Target, a glycopeptide from Agaricomycetes incertae sedis: MISKLSIVFLAAALLVNAETHTVTFNNKCGRGTPYLRSQTGEVLSTGGAWTSNGPALGLIAYLQTGNCGNNGEECTLVEATLENGKSAADISLIPPHEFSVASGFGYYDGCDGAGTDCTNANCPKAYRKPGDNFAIVGCSANNVNLTITFCD

Starting design, an 80-residue minibinder: DEENDFDLEQLEEFKRFVRFRRLRYFYDSLRRKAKKRGNDEELEEMLKDLEKFMKKFEKNPEDTESKFEEVEEMMLELLQ

A model of the two together, with the target as the first chain:
Amino acid sequence: MISKLSIVFLAAALLVNAETHTVTFNNKCGRGTPYLRSQTGEVLSTGGAWTSNGPALGLIAYLQTGNCGNNGEECTLVEATLENGKSAADISLIPPHEFSVASGFGYYDGCDGAGTDCTNANCPKAYRKPGDNFAIVGCSANNVNLTITFCD
Amino acid sequence: DEENDFDLEQLEEFKRFVRFRRLRYFYDSLRRKAKKRGNDEELEEMLKDLEKFMKKFEKNPEDTESKFEEVEEMMLELLQ
């Protein structure tokens, strides 16, 4: 009797291990294409909601208006890792990145209200040098989601 | 805004990803520049040194931490 117990245990284990994170975009610029890229450079989204299977390590996002490189060069960069217990995100203006459009991020479905919004080139909350770790906003909530906003 | 009670020490993996991503992108930029110039022996040697550093970082990030700031400062100067 391969029991109903064995099947229930396997199904329950899969449900307990289902870590997901959704990234959404809110582009208020009236132009441009949002990009979400993986740690390896794969395009995960060009504006639609994207949901991970498990941790989403080393994400980048930017608004392509014609001047960005594929890795967000010459543009304001959002960097994010979404991982249960230790999610983190920042805005980076460290070369080769530079301010392009107002860009921000906010957590939701956990750590609601935590985030950063950089509205101009002199944003005090962004990385400008590698050691500017005050720019990082962390979140320890499970399955937390992230909204990335442009021109807000 | 909610106060962040997150322990920044738990962010070591995130900081490593961020640092390595920047180093990789900077290296790729310099390599494209070196190909355009051609025959820039000093730049090619610098690129070889950066490759060695990146491989060392991938293997043993903790062993490279003290030197990483120096490398990042050099990269920022070269981008200007």

The binder's first helix lies across the target's strands and neighboring loops, with binder F14 over target E79, A80, T81, A88, A89 and I136. Its third helix meets target prolines P95, P96 and P130. Every structure and binding verdict here comes from computation rather than experiment. Each round mutates the working design, the best so far, and is compared with it.

## Round 1: Position 11

Problem: Determine whether binding rises after L11->V.

Solution: No, predicted binding stays flat. The shorter valine loses leucine's contact with target I136, which therefore seems dispensable. We keep the starting design.

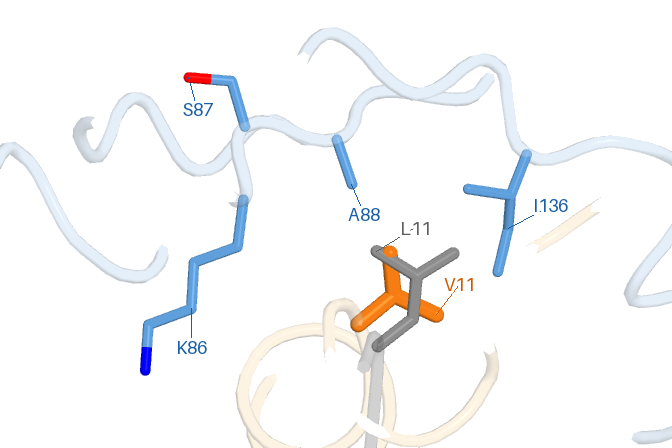
L11->V near target A88 and I136, with the old side chain gray, the new one orange and target residues blue. Here and below, any dashes link polar atoms that lie close in one sampled model; the description keeps to bonds found in a majority of the models.

## Round 2: Positions 14 and 21

Problem: True or false: F14->L + R21->K makes the design a weaker binder.

Solution: True, it is predicted to weaken, so we discard it. Originally, binder F14 covers the patch around target A88, and binder R21 hydrogen-bonds to the backbone of target G58. The variant cannot be placed reliably, so we cannot say which replacement hurts.

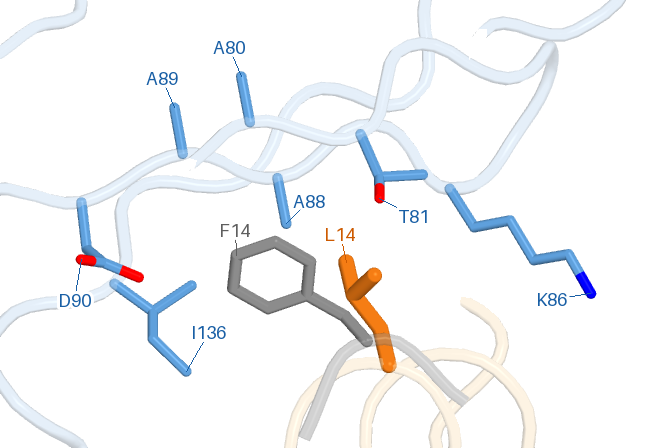
F14->L, laid onto the earlier pose, near target T81, A88 and I136.

## Round 3: Position 17

Problem: Is binding to the target diminished in the F17->I variant?

Solution: No; predicted binding is greatly enhanced, and I17 joins the working design. Phenylalanine rests against target Q39 and L57, which isoleucine only grazes. Meanwhile binder K15 reaches target I136 and binder Y25 reaches target P96, so perhaps removing the ring lets the helix settle better.

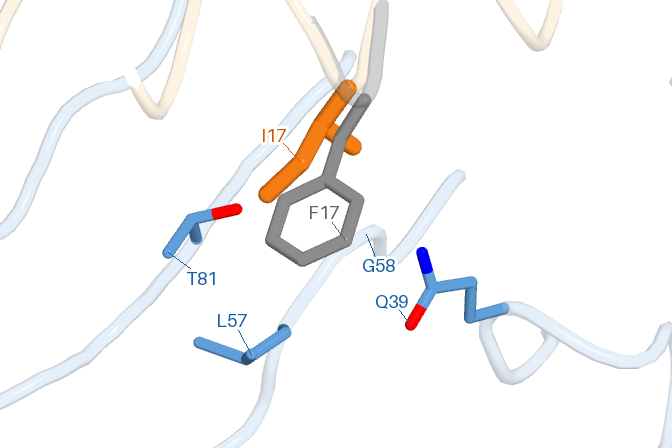
F17->I beside target Q39, L57, G58 and T81.

## Round 4: Positions 25 and 76

Problem: Is the Y25->Q + L76->M variant a weaker or stronger partner?

Solution: Stronger, the prediction suggests, and both mutations stay. Where tyrosine simply leans on the target's loops, glutamine's amide hydrogen-bonds to target E73, H97 and the N71 backbone. On helix 3, methionine keeps target P130 and adds P95. Either change could outweigh binder R21's lost bond to target G58.

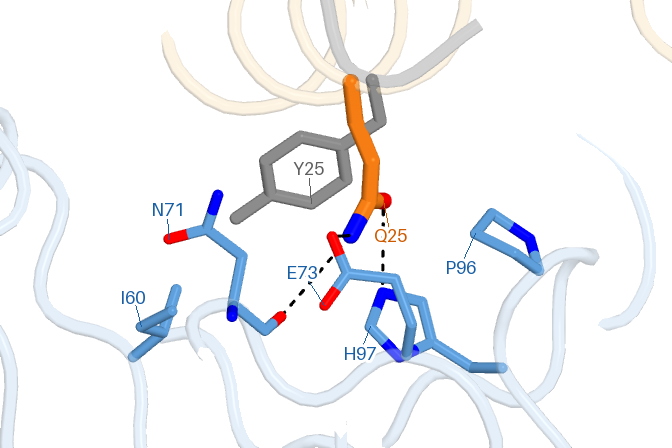
Y25->Q among target N71, E73, P96 and H97.

## Round 5: Positions 15 and 24

Problem: If we swap in K15->Q + R24->Y, does the binder hold on any differently?

Solution: Yes, it loses much of its predicted hold, and we keep neither. Glutamine hydrogen-bonds to target N133 but gives up I136; tyrosine, unlike arginine, bonds to the target's T40 backbone. However, the pose shifts and binder F14 leaves target E79 and A80, which may cost more than the new bonds repay.

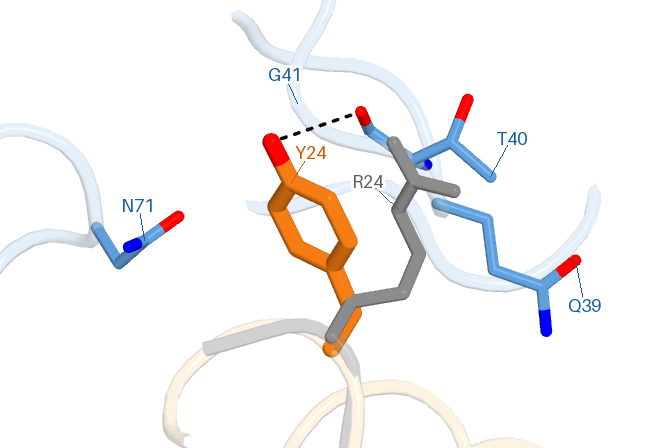
R24->Y near target Q39, T40 and G41, with the old binder laid onto the new pose.

## Round 6: Positions 10 and 18

Problem: Tell me whether Q10->D + V18->K affects binding.

Solution: It seems to: computed binding weakens, so the pair is dropped. Lysine adds a salt bridge to target D90 and a hydrogen bond to target Y127, while aspartate settles against target K86. But binder R22 loses its salt bridge with target E79, possibly canceling those gains.

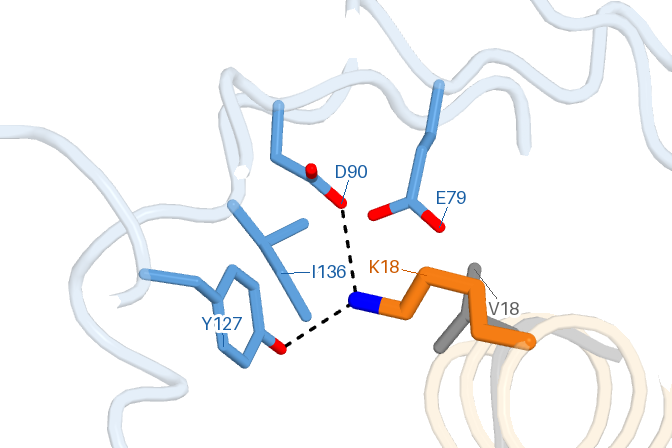
V18->K near target E79, D90 and Y127.

## Round 7: Positions 14 and 18

Problem: Determine whether binding rises after F14->Y + V18->K.

Solution: Yes, it is predicted to rise, and we adopt both. In a shifted pose, tyrosine keeps a ring against target T81, A88 and I136 while hydrogen-bonding to target D90 and the E79 backbone. Lysine forms salt bridges with both acids, which valine cannot do. Compare round 6: the lysine's value may depend on its companion.

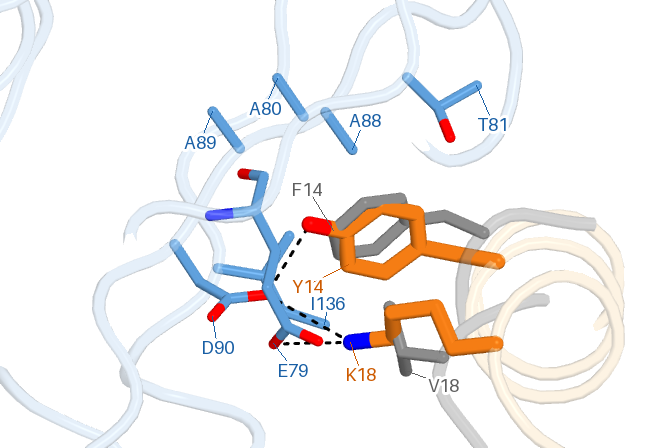
F14->Y + V18->K beside target E79, T81, A88 and D90.

## Round 8: Positions 6, 18, 21 and 26

Problem: True or false: F6->M + K18->R + R21->M + F26->Y makes a weaker binder.

Solution: True, modelled binding is weaker, and the working design stands. Binder R18 preserves the salt bridges and binder Y26 still meets target P96. Binder M6 loses target I136, however, and binder M21 cannot reproduce arginine's hydrogen bonds to the target's S38 and Q39 backbone. No single cause is isolated.

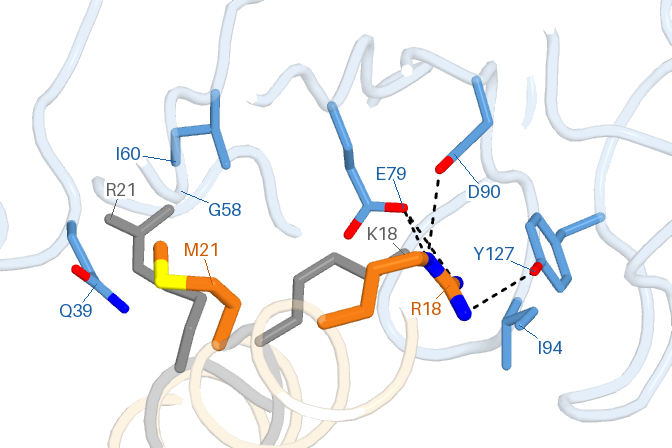
R21->M + K18->R near target Q39, I60, E79 and D90.

## Round 9: Positions 17 and 32

Problem: Is binding diminished in the I17->H + R32->I variant?

Solution: Yes, sharply diminished in the prediction; we discard it. Histidine adds a hydrogen bond to target T81, but binder R21 loses its bonds to target S38 and Q39. Binder I32 also forfeits arginine's bond to the target's N67 backbone. A ring at 17 may fit poorly, as round 3 suggests, though either mutation could be responsible.

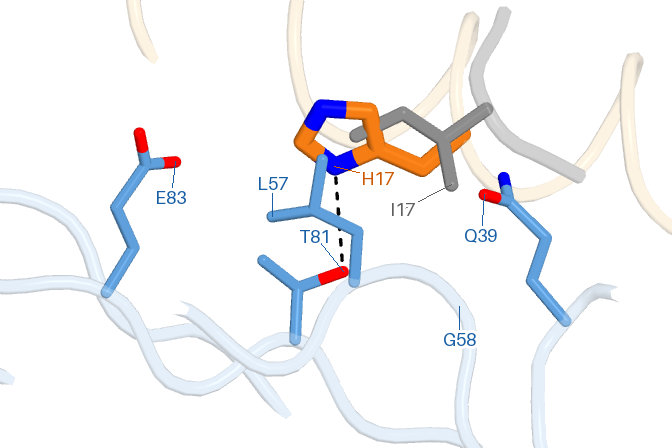
I17->H beside target Q39, L57 and T81.

## Round 10: Position 2

Problem: Is the E2->W variant a weaker or stronger partner?

Solution: Apparently neither, by computation, so binder E2 stays. In this terminal loop, glutamate only brushes target C111 and S140, and tryptophan finds no lasting partner for its large ring.

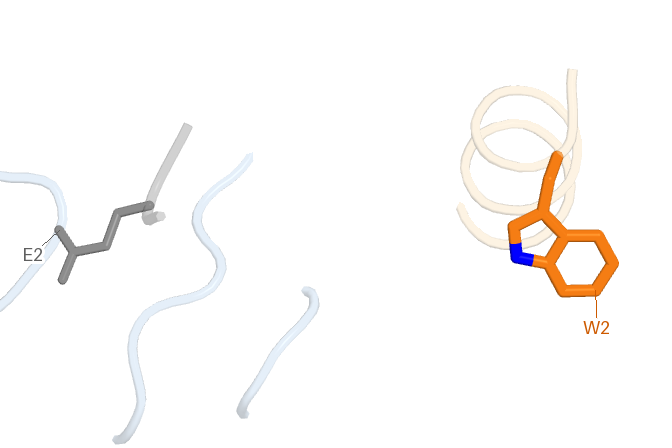
E2->W, with the old binder laid onto the new pose and no target residue close enough to draw.

## Round 11: Positions 2 and 26

Problem: If we swap in E2->K + F26->T, does the binder hold on any differently?

Solution: Yes, its expected hold is far weaker, and both are dropped. Binder K2 makes no stable contact, and threonine loses the contact between binder F26 and target P96 as the pose shifts. Aromatic rings pair well with proline, making position 26 the likelier cause, though the charge reversal could matter too.

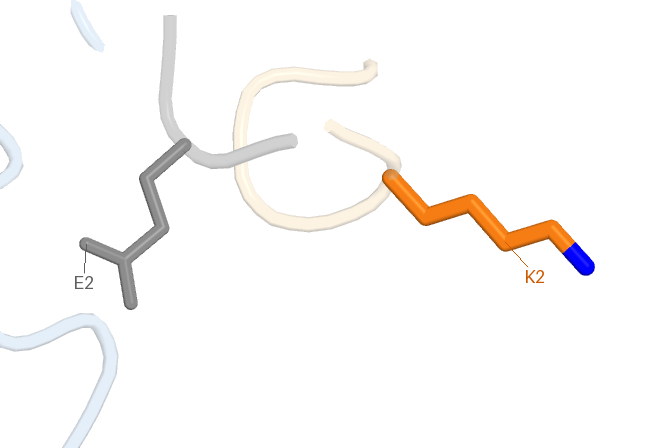
E2->K, with the old binder laid onto the new pose and no target residue within drawing range.

## Round 12: Positions 6, 11, 29 and 32

Problem: Tell me whether F6->S + L11->G + S29->K + R32->W affects binding.

Solution: It seems to: predicted binding weakens greatly, and nothing is kept. Binder S6 loses target A88, I136 and G138, binder G11 loses target N133, and binder W32 loses the bond to target N67. Binder K29 only skims target P96, and the pose moves. Both ends of the helix appear to lose anchorage, and glycine may also destabilize it.

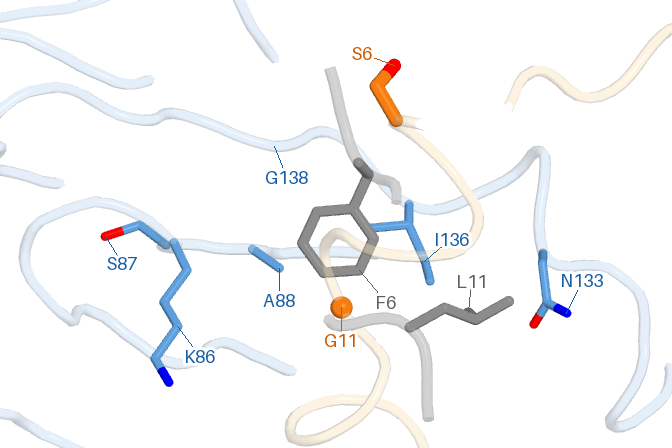
F6->S + L11->G near target A88, N133, I136 and G138.

## Round 13: Positions 6, 20, 21 and 24

Problem: Determine whether binding rises after F6->M + F20->L + R21->A + R24->Y.

Solution: Yes, computed binding rises, and all four enter the working design. Alanine surrenders arginine's backbone hydrogen bonds, but binder L20, A21 and Y24 now gather around target Q39, with the tyrosine also reaching target T40. Binder M6 retains target A88. Perhaps a small residue at 21 makes room for tyrosine that round 5 lacks, but the credit belongs to the set.

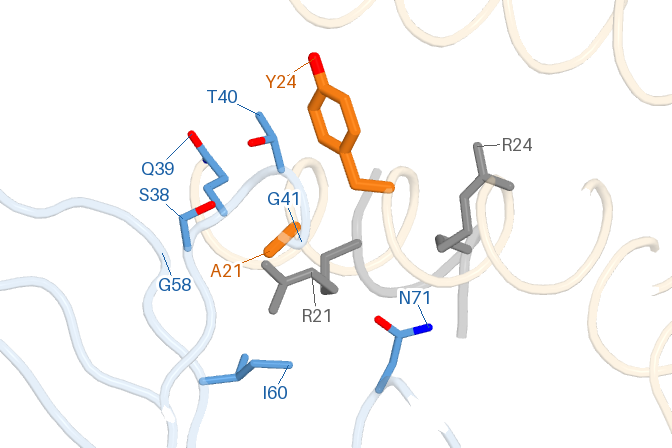
R21->A + R24->Y near target S38, Q39, T40 and N71.

## Round 14: Positions 14 and 25

Problem: True or false: Y14->M + Q25->I makes a weaker binder.

Solution: True, it is predicted to be much weaker, and we set it aside. No trustworthy pose emerges, so we can only infer why. Methionine lacks the ring and hydroxyl that suit the patch around target A88 and D90, while isoleucine removes a polar neighbor of target N71.

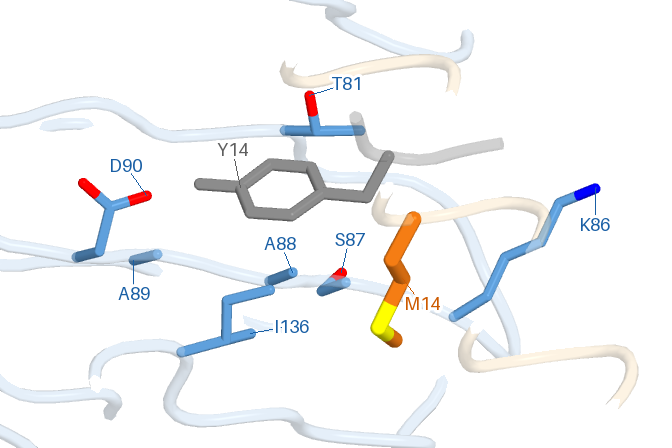
Y14->M near target T81, A88, D90 and I136.

## Round 15: Positions 18 and 76

Problem: Is binding diminished in the K18->R + M76->Y variant?

Solution: Yes, modelled binding is greatly diminished, so neither stays. Yet arginine keeps the salt bridges to target E79 and D90, and tyrosine still meets target P95 and P96. Binder A21 slips off target Q39, but the contacts do not explain so large a drop.

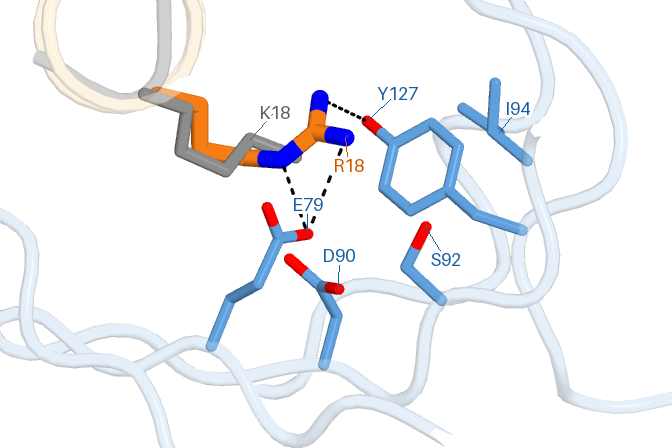
K18->R beside target E79, D90 and Y127.

## Round 16: Position 15

Problem: Is the K15->Q variant a weaker or stronger partner?

Solution: Apparently neither, in the prediction, and binder K15 remains. Lysine lightly touches target N133, whereas glutamine hydrogen-bonds to target N133 and Y127. Such bonds may do little more than replace bonds to water.

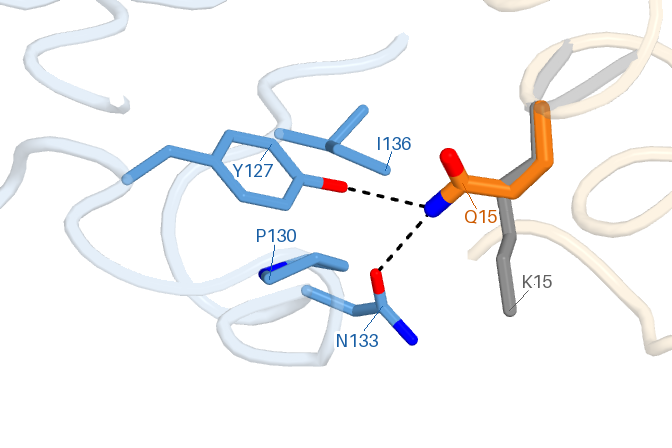
K15->Q near target Y127, P130 and N133.

## Round 17: Positions 3, 17, 18 and 32

Problem: If we swap in E3->L + I17->S + K18->H + R32->Q, does the binder hold on any differently?

Solution: Yes, it is expected to lose hold, and we keep none. Histidine hydrogen-bonds to target T81 and the A80 backbone but abandons lysine's salt bridges, plausibly a poor trade. Serine loses target L57, glutamine loses target N70, and binder position 3 remains only marginally involved.

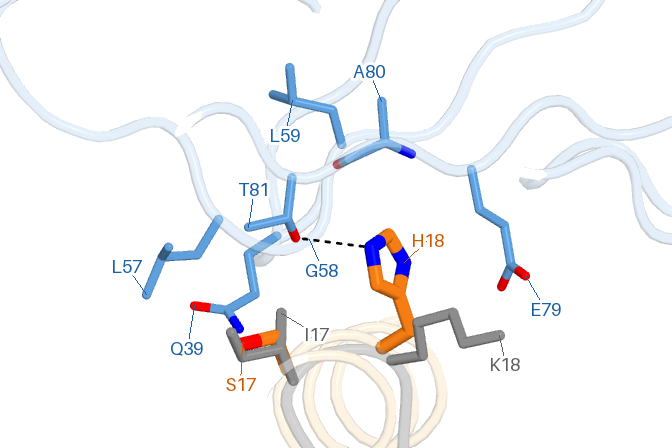
K18->H + I17->S near target L57, E79, A80 and T81.

## What this target wants

The best design overall is that of round 13, predicted to bind far better than the start: DEENDMDLEQLEEYKRIKRLARLYQFYDSLRRKAKKRGNDEELEEMLKDLEKFMKKFEKNPEDTESKFEEVEEMMMELLQ

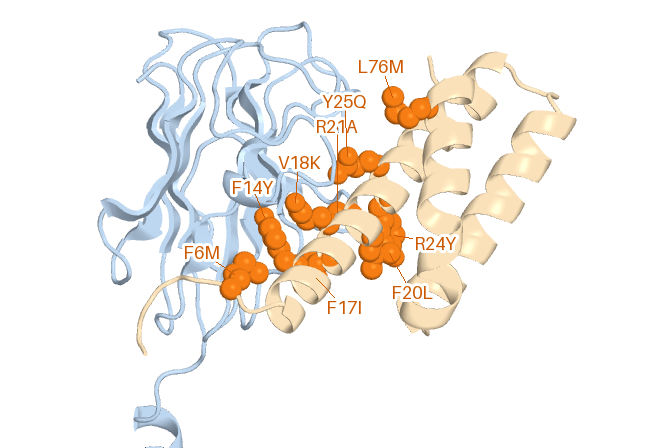
The final complex, with the target pale blue, the binder pale orange and side chains that differ from the start as orange spheres.

The predictions favor an interface carried by helix 1. At its center, binder Y14 offers a ring to target A88 and I136 and hydrogen bonds to target E79 and D90, while binder K18 pairs with those acids. Position 17 prefers a compact, branched hydrophobic side chain beside target L57; isoleucine there is the only improvement traced to a single mutation.

Farther along, the favored combinations place binder L20, a small A21 and an aromatic Y24 around target Q39, a polar binder Q25 beside target N71, and a flexible binder M76 against target P95 and P96.

The predictions discourage nonaromatic residues at binder positions 14 and 26, rings at 17, arginine or histidine at 18, and replacing binder R32, although most of these warnings come from grouped mutations. They also favor judging each new hydrogen bond by what it displaces, since an added bond alone need not improve computed binding.